# Mutating a nanobody against a DUF721 domain-containing protein

The site on this target, a DUF721 domain-containing protein from Flavobacteriales, posed a problem of mixed chemistry. Its helices placed methionine, leucine and isoleucine beside charged and amide side chains, so a binder had to cover greasy surface without stranding polar groups away from water. Every structure and outcome described here was computed, and nothing was measured.

Target sequence: MGKRDSNMSSLEDSIKRLLKAYKLSDKMIEIDVVKAWPEVMGPLIASKTEEVFLKDSVLLVRLNSSALRQELSYGKPQIIKNMNLYLGHNHIKDVILK

Starting nanobody: QVQLVETGGGSVQAGDSLTLSCAASERTAFKHNIGWYRQVPGKEREPVAALNTDIGITNYADSVEGRFTISRDNAKNTMYLRMSSLKPEDTAVYYCAAYTLKGKGGAVYYWGQGTQVTVSS

Numbering is sequential along each chain and follows no antibody scheme. At the start, the nanobody's first binding loop, CDR1, touched target Val40. CDR2 lay against target Met41, Leu44 and the stretch from Glu71 to Asn82, while CDR3 reached target Glu39, Val40, Asn82, Leu85 and Tyr86. The framework covered target Pro43 and Leu44. All mutations were in the nanobody, and each design was built on and compared with the baseline, the best design up to that point.

Design 1. The Ile55Ser variant was predicted to bind far less tightly than the baseline. In CDR2, Ile55 had rested against target Met41, Leu72, Gln78 and Ile79; with serine, the nanobody could not be placed reliably. A small hydroxyl side chain was probably a poor cover for this largely hydrophobic patch.

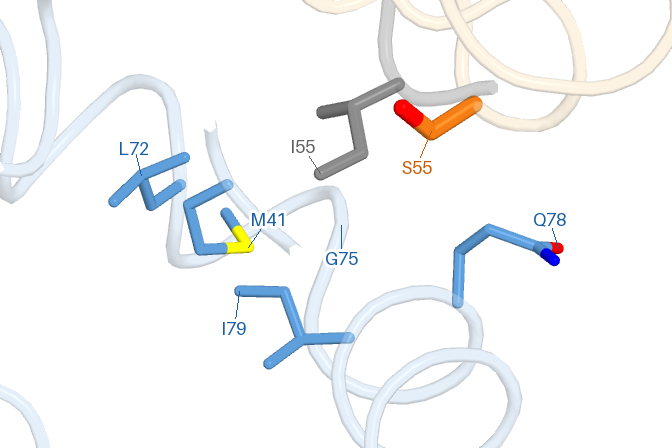
Ile55Ser beside target Met41, Leu72, Gln78 and Ile79, with the old side chain gray, the new one orange and target residues blue. These views use one predicted model apiece and draw its polar contacts as dashes; some don't hold up in repeat predictions, and the text doesn't count them.

Design 2. The predicted effect of His32Tyr on binding was favorable, and this became the baseline. In CDR1, histidine had only grazed target Asn82, whereas tyrosine hydrogen-bonded to the backbone of target Val40, plausibly through its longer reach. Hydrogen bonds also appeared between binder Asn52 and the target Met41 backbone, and between the binder Tyr60 backbone and target Lys48.

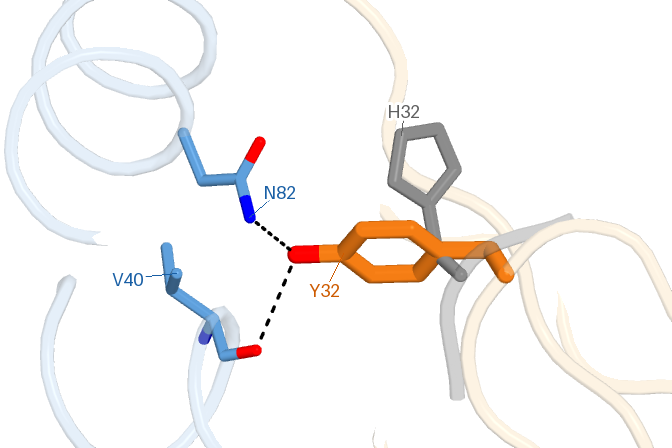
His32Tyr beside target Val40 and Asn82.

Design 3. With Asn52Phe, Ile55Leu and Ala107Val, the modelled grip on the target tightened, and all three were carried forward. In CDR2, Phe52 exchanged a hydrogen bond for packing against target Met41 and Ile45. Leu55 met target Gly75, Gln78 and Ile79, where isoleucine had by then engaged only Gln78. In CDR3, Val107 settled against target Tyr86, which alanine had scarcely reached. Binder Asp62 also gained a salt bridge to target Lys48, while binder Asn33 lost its bond to target Val40. Fuller hydrophobic coverage was a likely benefit, though no single mutation could be credited.

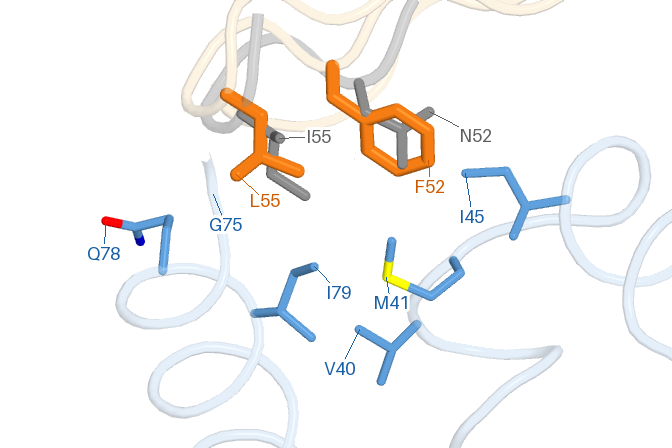
Ile55Leu and Asn52Phe among target Met41, Ile45, Gly75, Gln78 and Ile79.

Design 4. The Tyr32Trp, Leu101Asn and Gly103His variant was predicted to bind far worse and was dropped. Trp32 lost tyrosine's hydrogen bond to target Val40 and its packing. In CDR3, Asn101 left target Val40, bonded to the target Asn82 backbone and lay against Leu85 and Tyr86, while binder His103 met target Leu85. The salt bridge to target Lys48 also disappeared. The indole may have fitted poorly, but the simultaneous changes obscured the cause.

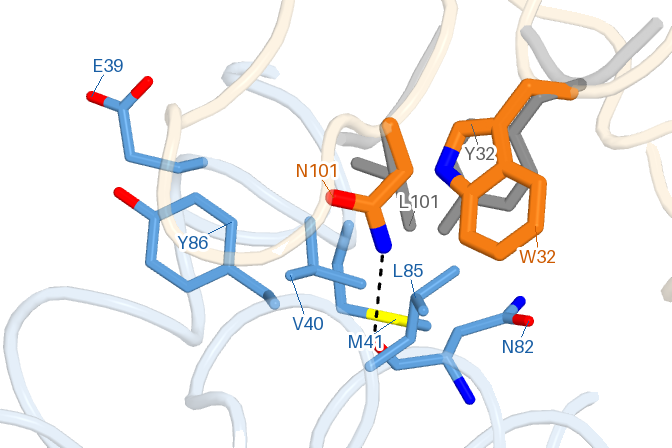
Leu101Asn and Tyr32Trp near target Val40, Asn82, Leu85 and Tyr86.

Design 5. For Asp54Ile, Leu101Met and Gly106Ser, the computed verdict was a large loss. In CDR2, Asp54 had hydrogen-bonded to target Gln78 and Asn82. In CDR3, Leu101 had covered target Val40 and Asn82, and Gly106 had brushed target Tyr86. No dependable bound arrangement emerged for the variant. Isoleucine's inability to accept side-chain hydrogen bonds offered one possible explanation.

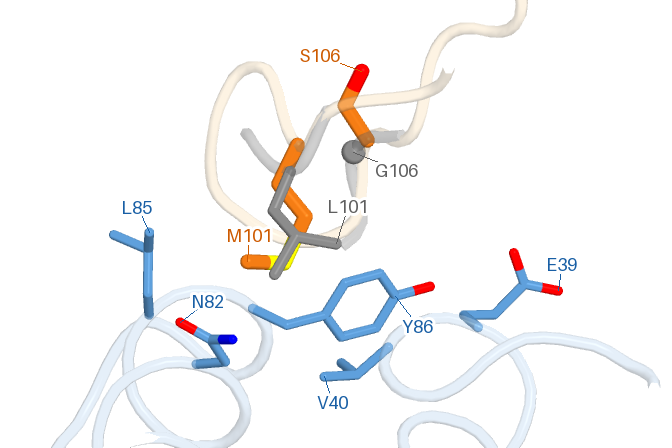
Leu101Met and Gly106Ser near target Val40, Asn82 and Tyr86.

Design 6. Engineered into the baseline, Thr28Ser, Tyr99Leu and Thr100Pro greatly loosened predicted binding. Binder Tyr99 had bonded to the target backbone at Val40 and Gly42, while neither threonine had a persistent contact. The variant's position on the target was uncertain. Removing tyrosine may have mattered, or proline may have distorted CDR3 by restricting its backbone.

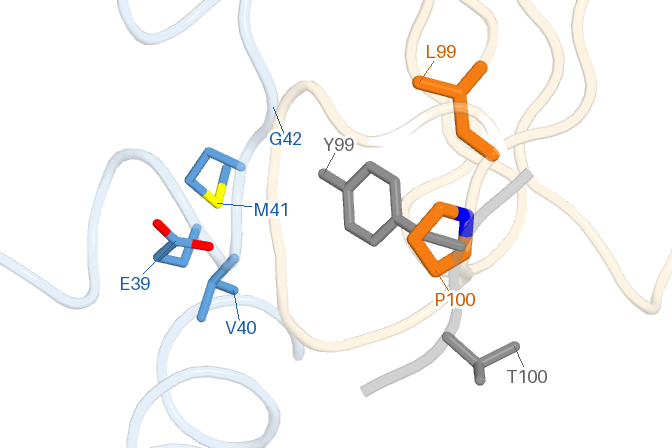
Tyr99Leu and Thr100Pro beside target Glu39, Val40, Met41 and Gly42.

Design 7. The complex carrying Asn33Arg, Asn59Val and Tyr99Phe was predicted to hold together more tightly, making this the baseline. In CDR1, Arg33 reached the target Glu39 backbone with a hydrogen bond, where asparagine had been idle. In CDR2, Val59 extended packing from target Leu44 to Ile45 and Lys48, a seemingly good match for a nonpolar side chain. Phe99 gave up tyrosine's hydrogen bonds, so these were dispensable in this combination. Binder Leu101 gained contact with target Leu85 and Tyr86, and binder Tyr109 bonded to target Glu39.

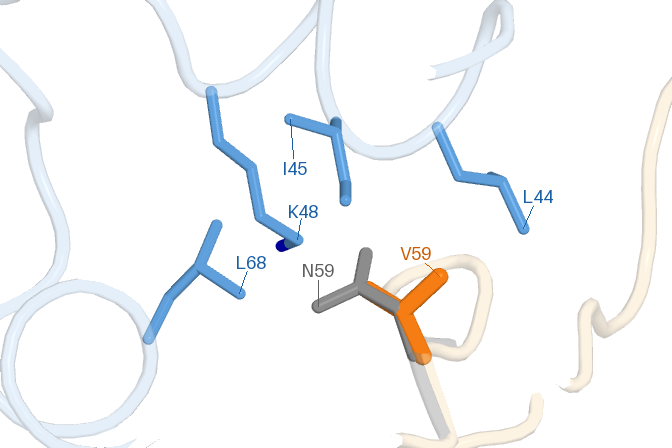
Asn59Val beside target Leu44, Ile45 and Lys48.

Design 8. The computed effect of Lys102Gly on binding was essentially null, and the baseline stayed. This CDR3 lysine had only skimmed target Leu85 and Tyr86, and glycine made no lasting contact. The side chain apparently contributed little.

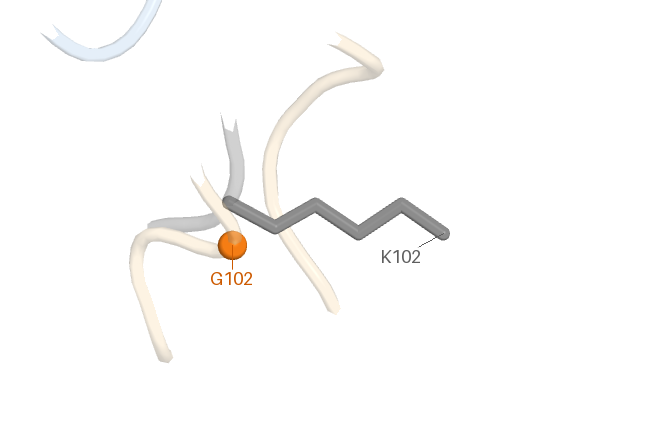
Lys102Gly, with no target residue close enough to be drawn.

Design 9. With Tyr32His, Phe52Pro and Asp54Tyr, the predicted grip loosened. His32 lost the hydrogen bond to the target Val40 backbone, and Pro52 hardly reached target Ile45, abandoning phenylalanine's packing there and on Met41. Tyr54 picked up a bond to target Val40 but lost aspartate's bond to target Asn82. The new interaction apparently could not offset the other changes.

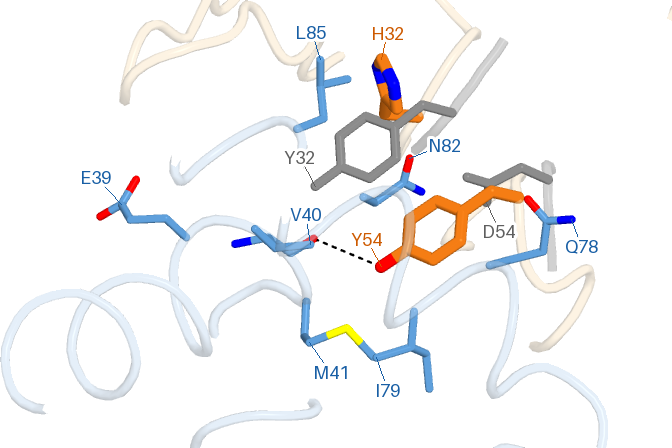
Asp54Tyr and Tyr32His near target Val40, Gln78, Asn82 and Leu85.

Design 10. The Leu55Val, Gly105Tyr and Tyr109Ala variant brought no clear predicted gain or loss and was not kept. Val55 retained target Gly75 and Gln78 but fell short of Ile79. In CDR3, Tyr105 kept the backbone-to-backbone bond with target Tyr86 and added packing there and on Leu87, while Ala109 lost the bond to target Glu39. The changes may have been individually small, or may have cancelled.

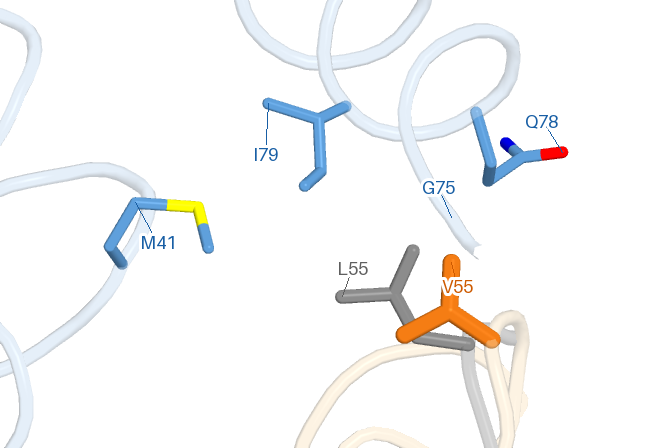
Leu55Val beside target Gly75, Gln78 and Ile79.

Design 11. For Tyr32Asp, Leu55Tyr and Gly105Met, the predicted verdict was a loss. Asp32 no longer bonded to target Val40, and binder Tyr109 let go of target Glu39. Tyr55 kept leucine's packing partners, and Met105 kept a backbone bond to target Tyr86 while adding packing. A carboxylate, unable to donate a hydrogen bond, may have been unwelcome near the target backbone, although this was not tested alone.

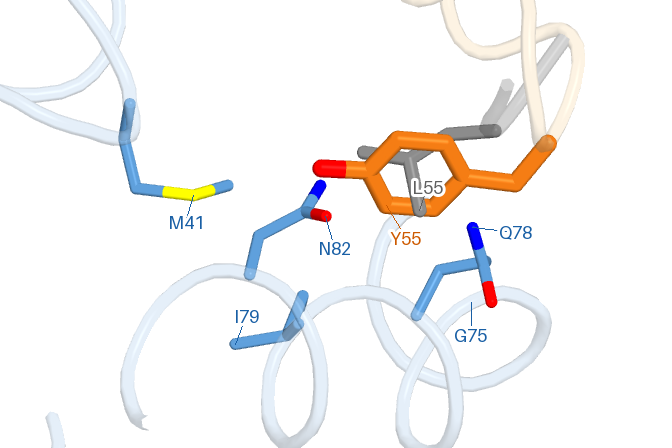
Leu55Tyr beside target Gly75, Gln78 and Ile79.

Design 12. Introduced together, Arg33His, Asp54Leu and Lys102Arg sharply weakened predicted binding. No trustworthy placement was found, so new contacts could not be read. Binder Arg33 and Asp54 had hydrogen-bonded to target Glu39 and Asn82, respectively, whereas Lys102 had been peripheral. Replacing those bonding side chains was a plausible cause.

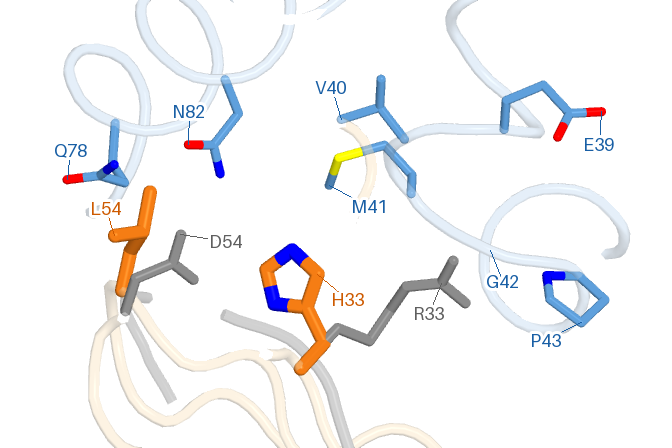
Asp54Leu and Arg33His, laid onto the earlier design's pose, near target Glu39, Gln78 and Asn82.

Design 13. The Leu101Asn variant was predicted to bind about as tightly as the baseline, which was retained. Leucine had lain against target Asn82, Leu85 and Tyr86; asparagine kept the Leu85 contact and bonded to the Asn82 backbone, perhaps offsetting lost packing and hydrogen bonds elsewhere in CDR3. This pointed toward the other mutations as the trouble in design 4, although the baseline had since changed.

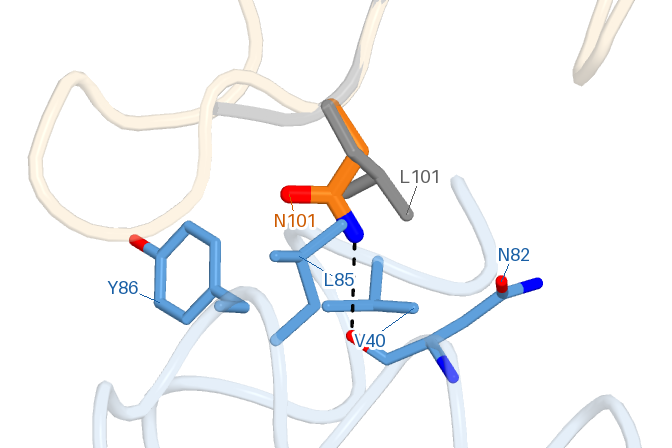
Leu101Asn beside target Asn82, Leu85 and Tyr86.

Design 14. Gly106Pro had practically no effect on modelled binding and was not adopted. Both residues merely brushed target Tyr86. Binder Lys104 gained contact with target Gly88, while binder Tyr109 lost its bond to target Glu39. This part of CDR3 seemed to tolerate a stiffer backbone without profiting from it.

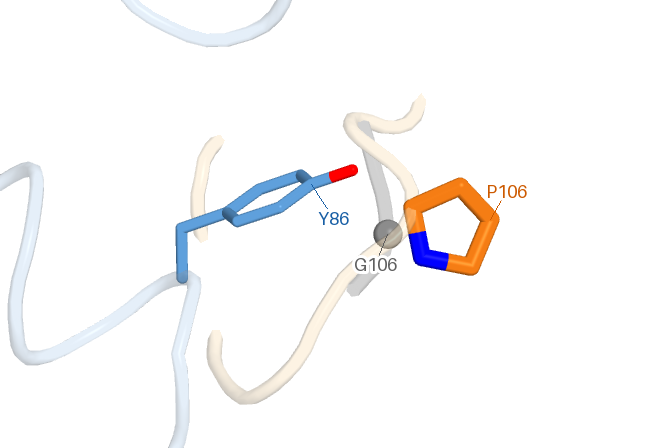
Gly106Pro beside target Tyr86.

Design 15. With Asp54Leu, Lys102Arg and Val107Ile, the computed grip loosened greatly. Leu54 still leaned on target Gln78 but could not hydrogen-bond to Asn82, and neighboring binder Leu55 lost target Ile79. Arg102 remained marginal, and Ile107 touched target Glu39 as well as Tyr86. Suspicion fell on the missing aspartate, though Lys102Arg had accompanied Asp54Leu both here and in design 12.

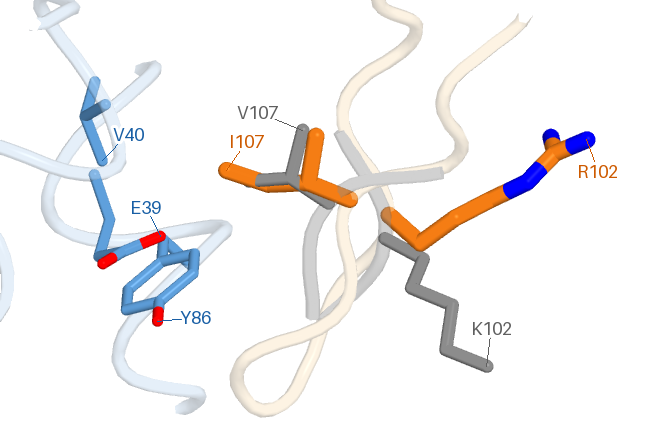
Val107Ile and Lys102Arg with target Glu39, Val40 and Tyr86.

Design 16. The Arg33Ser, Asp54Ile and Gly106Arg variant was expected to bind far worse and was discarded. Ser33 no longer reached the target Glu39 backbone, and Ile54 kept target Gln78 but lost the bond to Asn82. Arg106, like glycine, scarcely met target Tyr86. Binder Leu101 also withdrew from target Leu85 and Tyr86. As in design 12, missing polar contacts were a reasonable but unproven explanation.

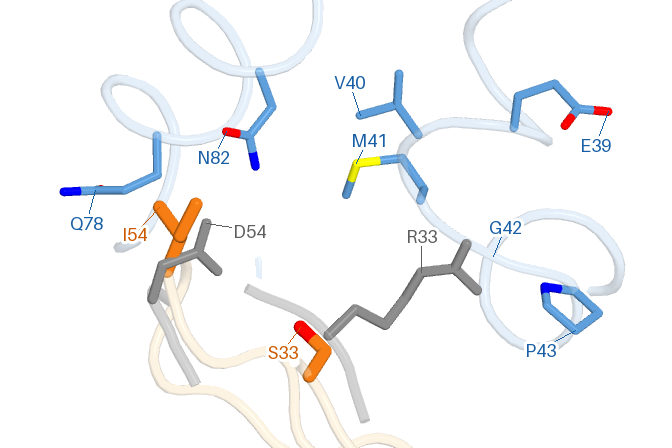
Asp54Ile and Arg33Ser near target Glu39, Gln78 and Asn82.

Design 17. For Tyr32His alone, the computed verdict was neutral, and tyrosine stayed. Histidine gave up the bond to target Val40 and only grazed Asn82, while binder Tyr37 regained contact with target Pro43. Reversing design 2 therefore cost little, perhaps because contacts acquired since then had made that bond less important.

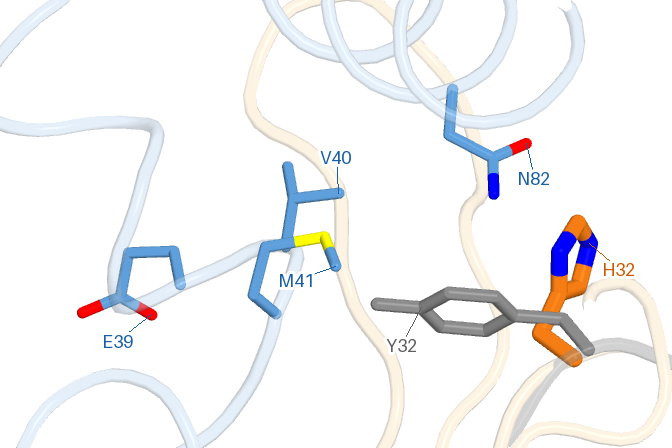
Tyr32His beside target Val40 and Asn82.

Design 18. Built into the baseline, Phe52Met, Asp54Ser and Gly103Tyr loosened predicted binding. Met52 still covered target Met41 and Ile45, and Ser54 preserved both the packing on target Gln78 and the bond to Asn82. Tyr103 added contacts with target Leu85 and Gly88. Binder Tyr109 lost its bond to target Glu39, but neutral designs had lost it too, so the contacts did not explain this result.

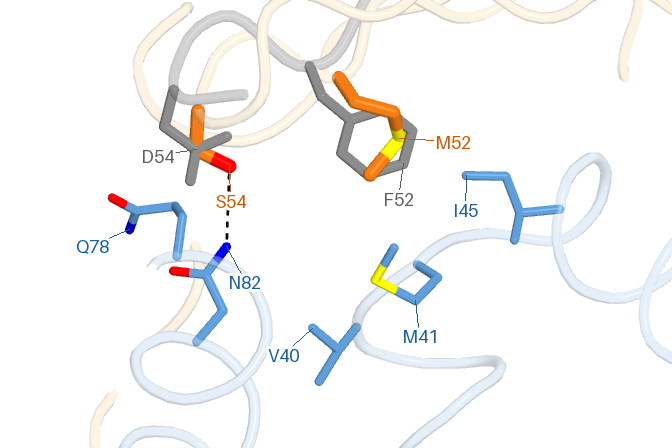
Phe52Met and Asp54Ser near target Met41, Ile45, Gln78 and Asn82.

Design 19. The complex with the Phe52Val variant was predicted to be less tight than the baseline's. Valine hardly reached target Met41 and Ile45, which phenylalanine had covered, and binder Tyr32 lost its bond to target Val40. This isolated mutation suggested that hydrophobicity was insufficient here without the size to span the gap.

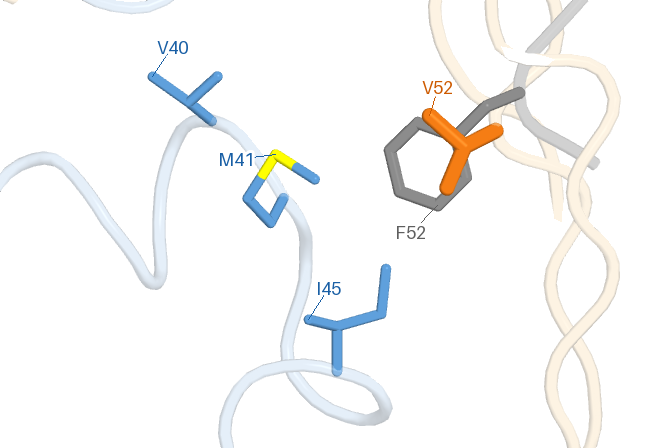
Phe52Val beside target Val40, Met41 and Ile45.

The best design overall was design 7, which carried His32Tyr, Asn33Arg, Asn52Phe, Ile55Leu, Asn59Val, Tyr99Phe and Ala107Val. It was predicted to bind far better than the starting nanobody, and its interface was modelled with confidence.

Final nanobody: QVQLVETGGGSVQAGDSLTLSCAASERTAFKYRIGWYRQVPGKEREPVAALFTDLGITVYADSVEGRFTISRDNAKNTMYLRMSSLKPEDTAVYYCAAFTLKGKGGVVYYWGQGTQVTVSS

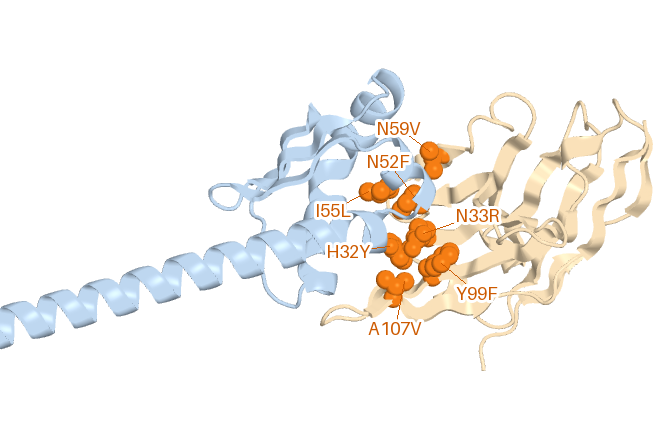
The whole final complex, with the target pale blue, the binder pale orange and side chains that differ from the start as orange spheres.

The predictions favored a binder whose CDR2 covered the target's hydrophobic surface. That meant a large ring at binder position 52 against target Met41 and Ile45, and an aliphatic side chain at 55 against target Gly75, Gln78 and Ile79. Valines at binder positions 59 and 107 extended the coverage to target Leu44 and Tyr86, though each arrived with other mutations. Among polar contacts, the predictions favored keeping binder Asp54 opposite target Asn82: every design that replaced it fared worse, although none changed it alone. The favored interface also paired binder Arg33 with the target Glu39 backbone, binder Asp62 with target Lys48, and the CDR3 backbone with target Tyr86.

In the final background, single mutations at binder positions 32, 101, 102 and 106 were tolerated without benefit. The predictions argued most directly against a small polar residue at 55 or a short side chain at 52, and more tentatively against trading the aspartate at 54 for a hydrophobic residue.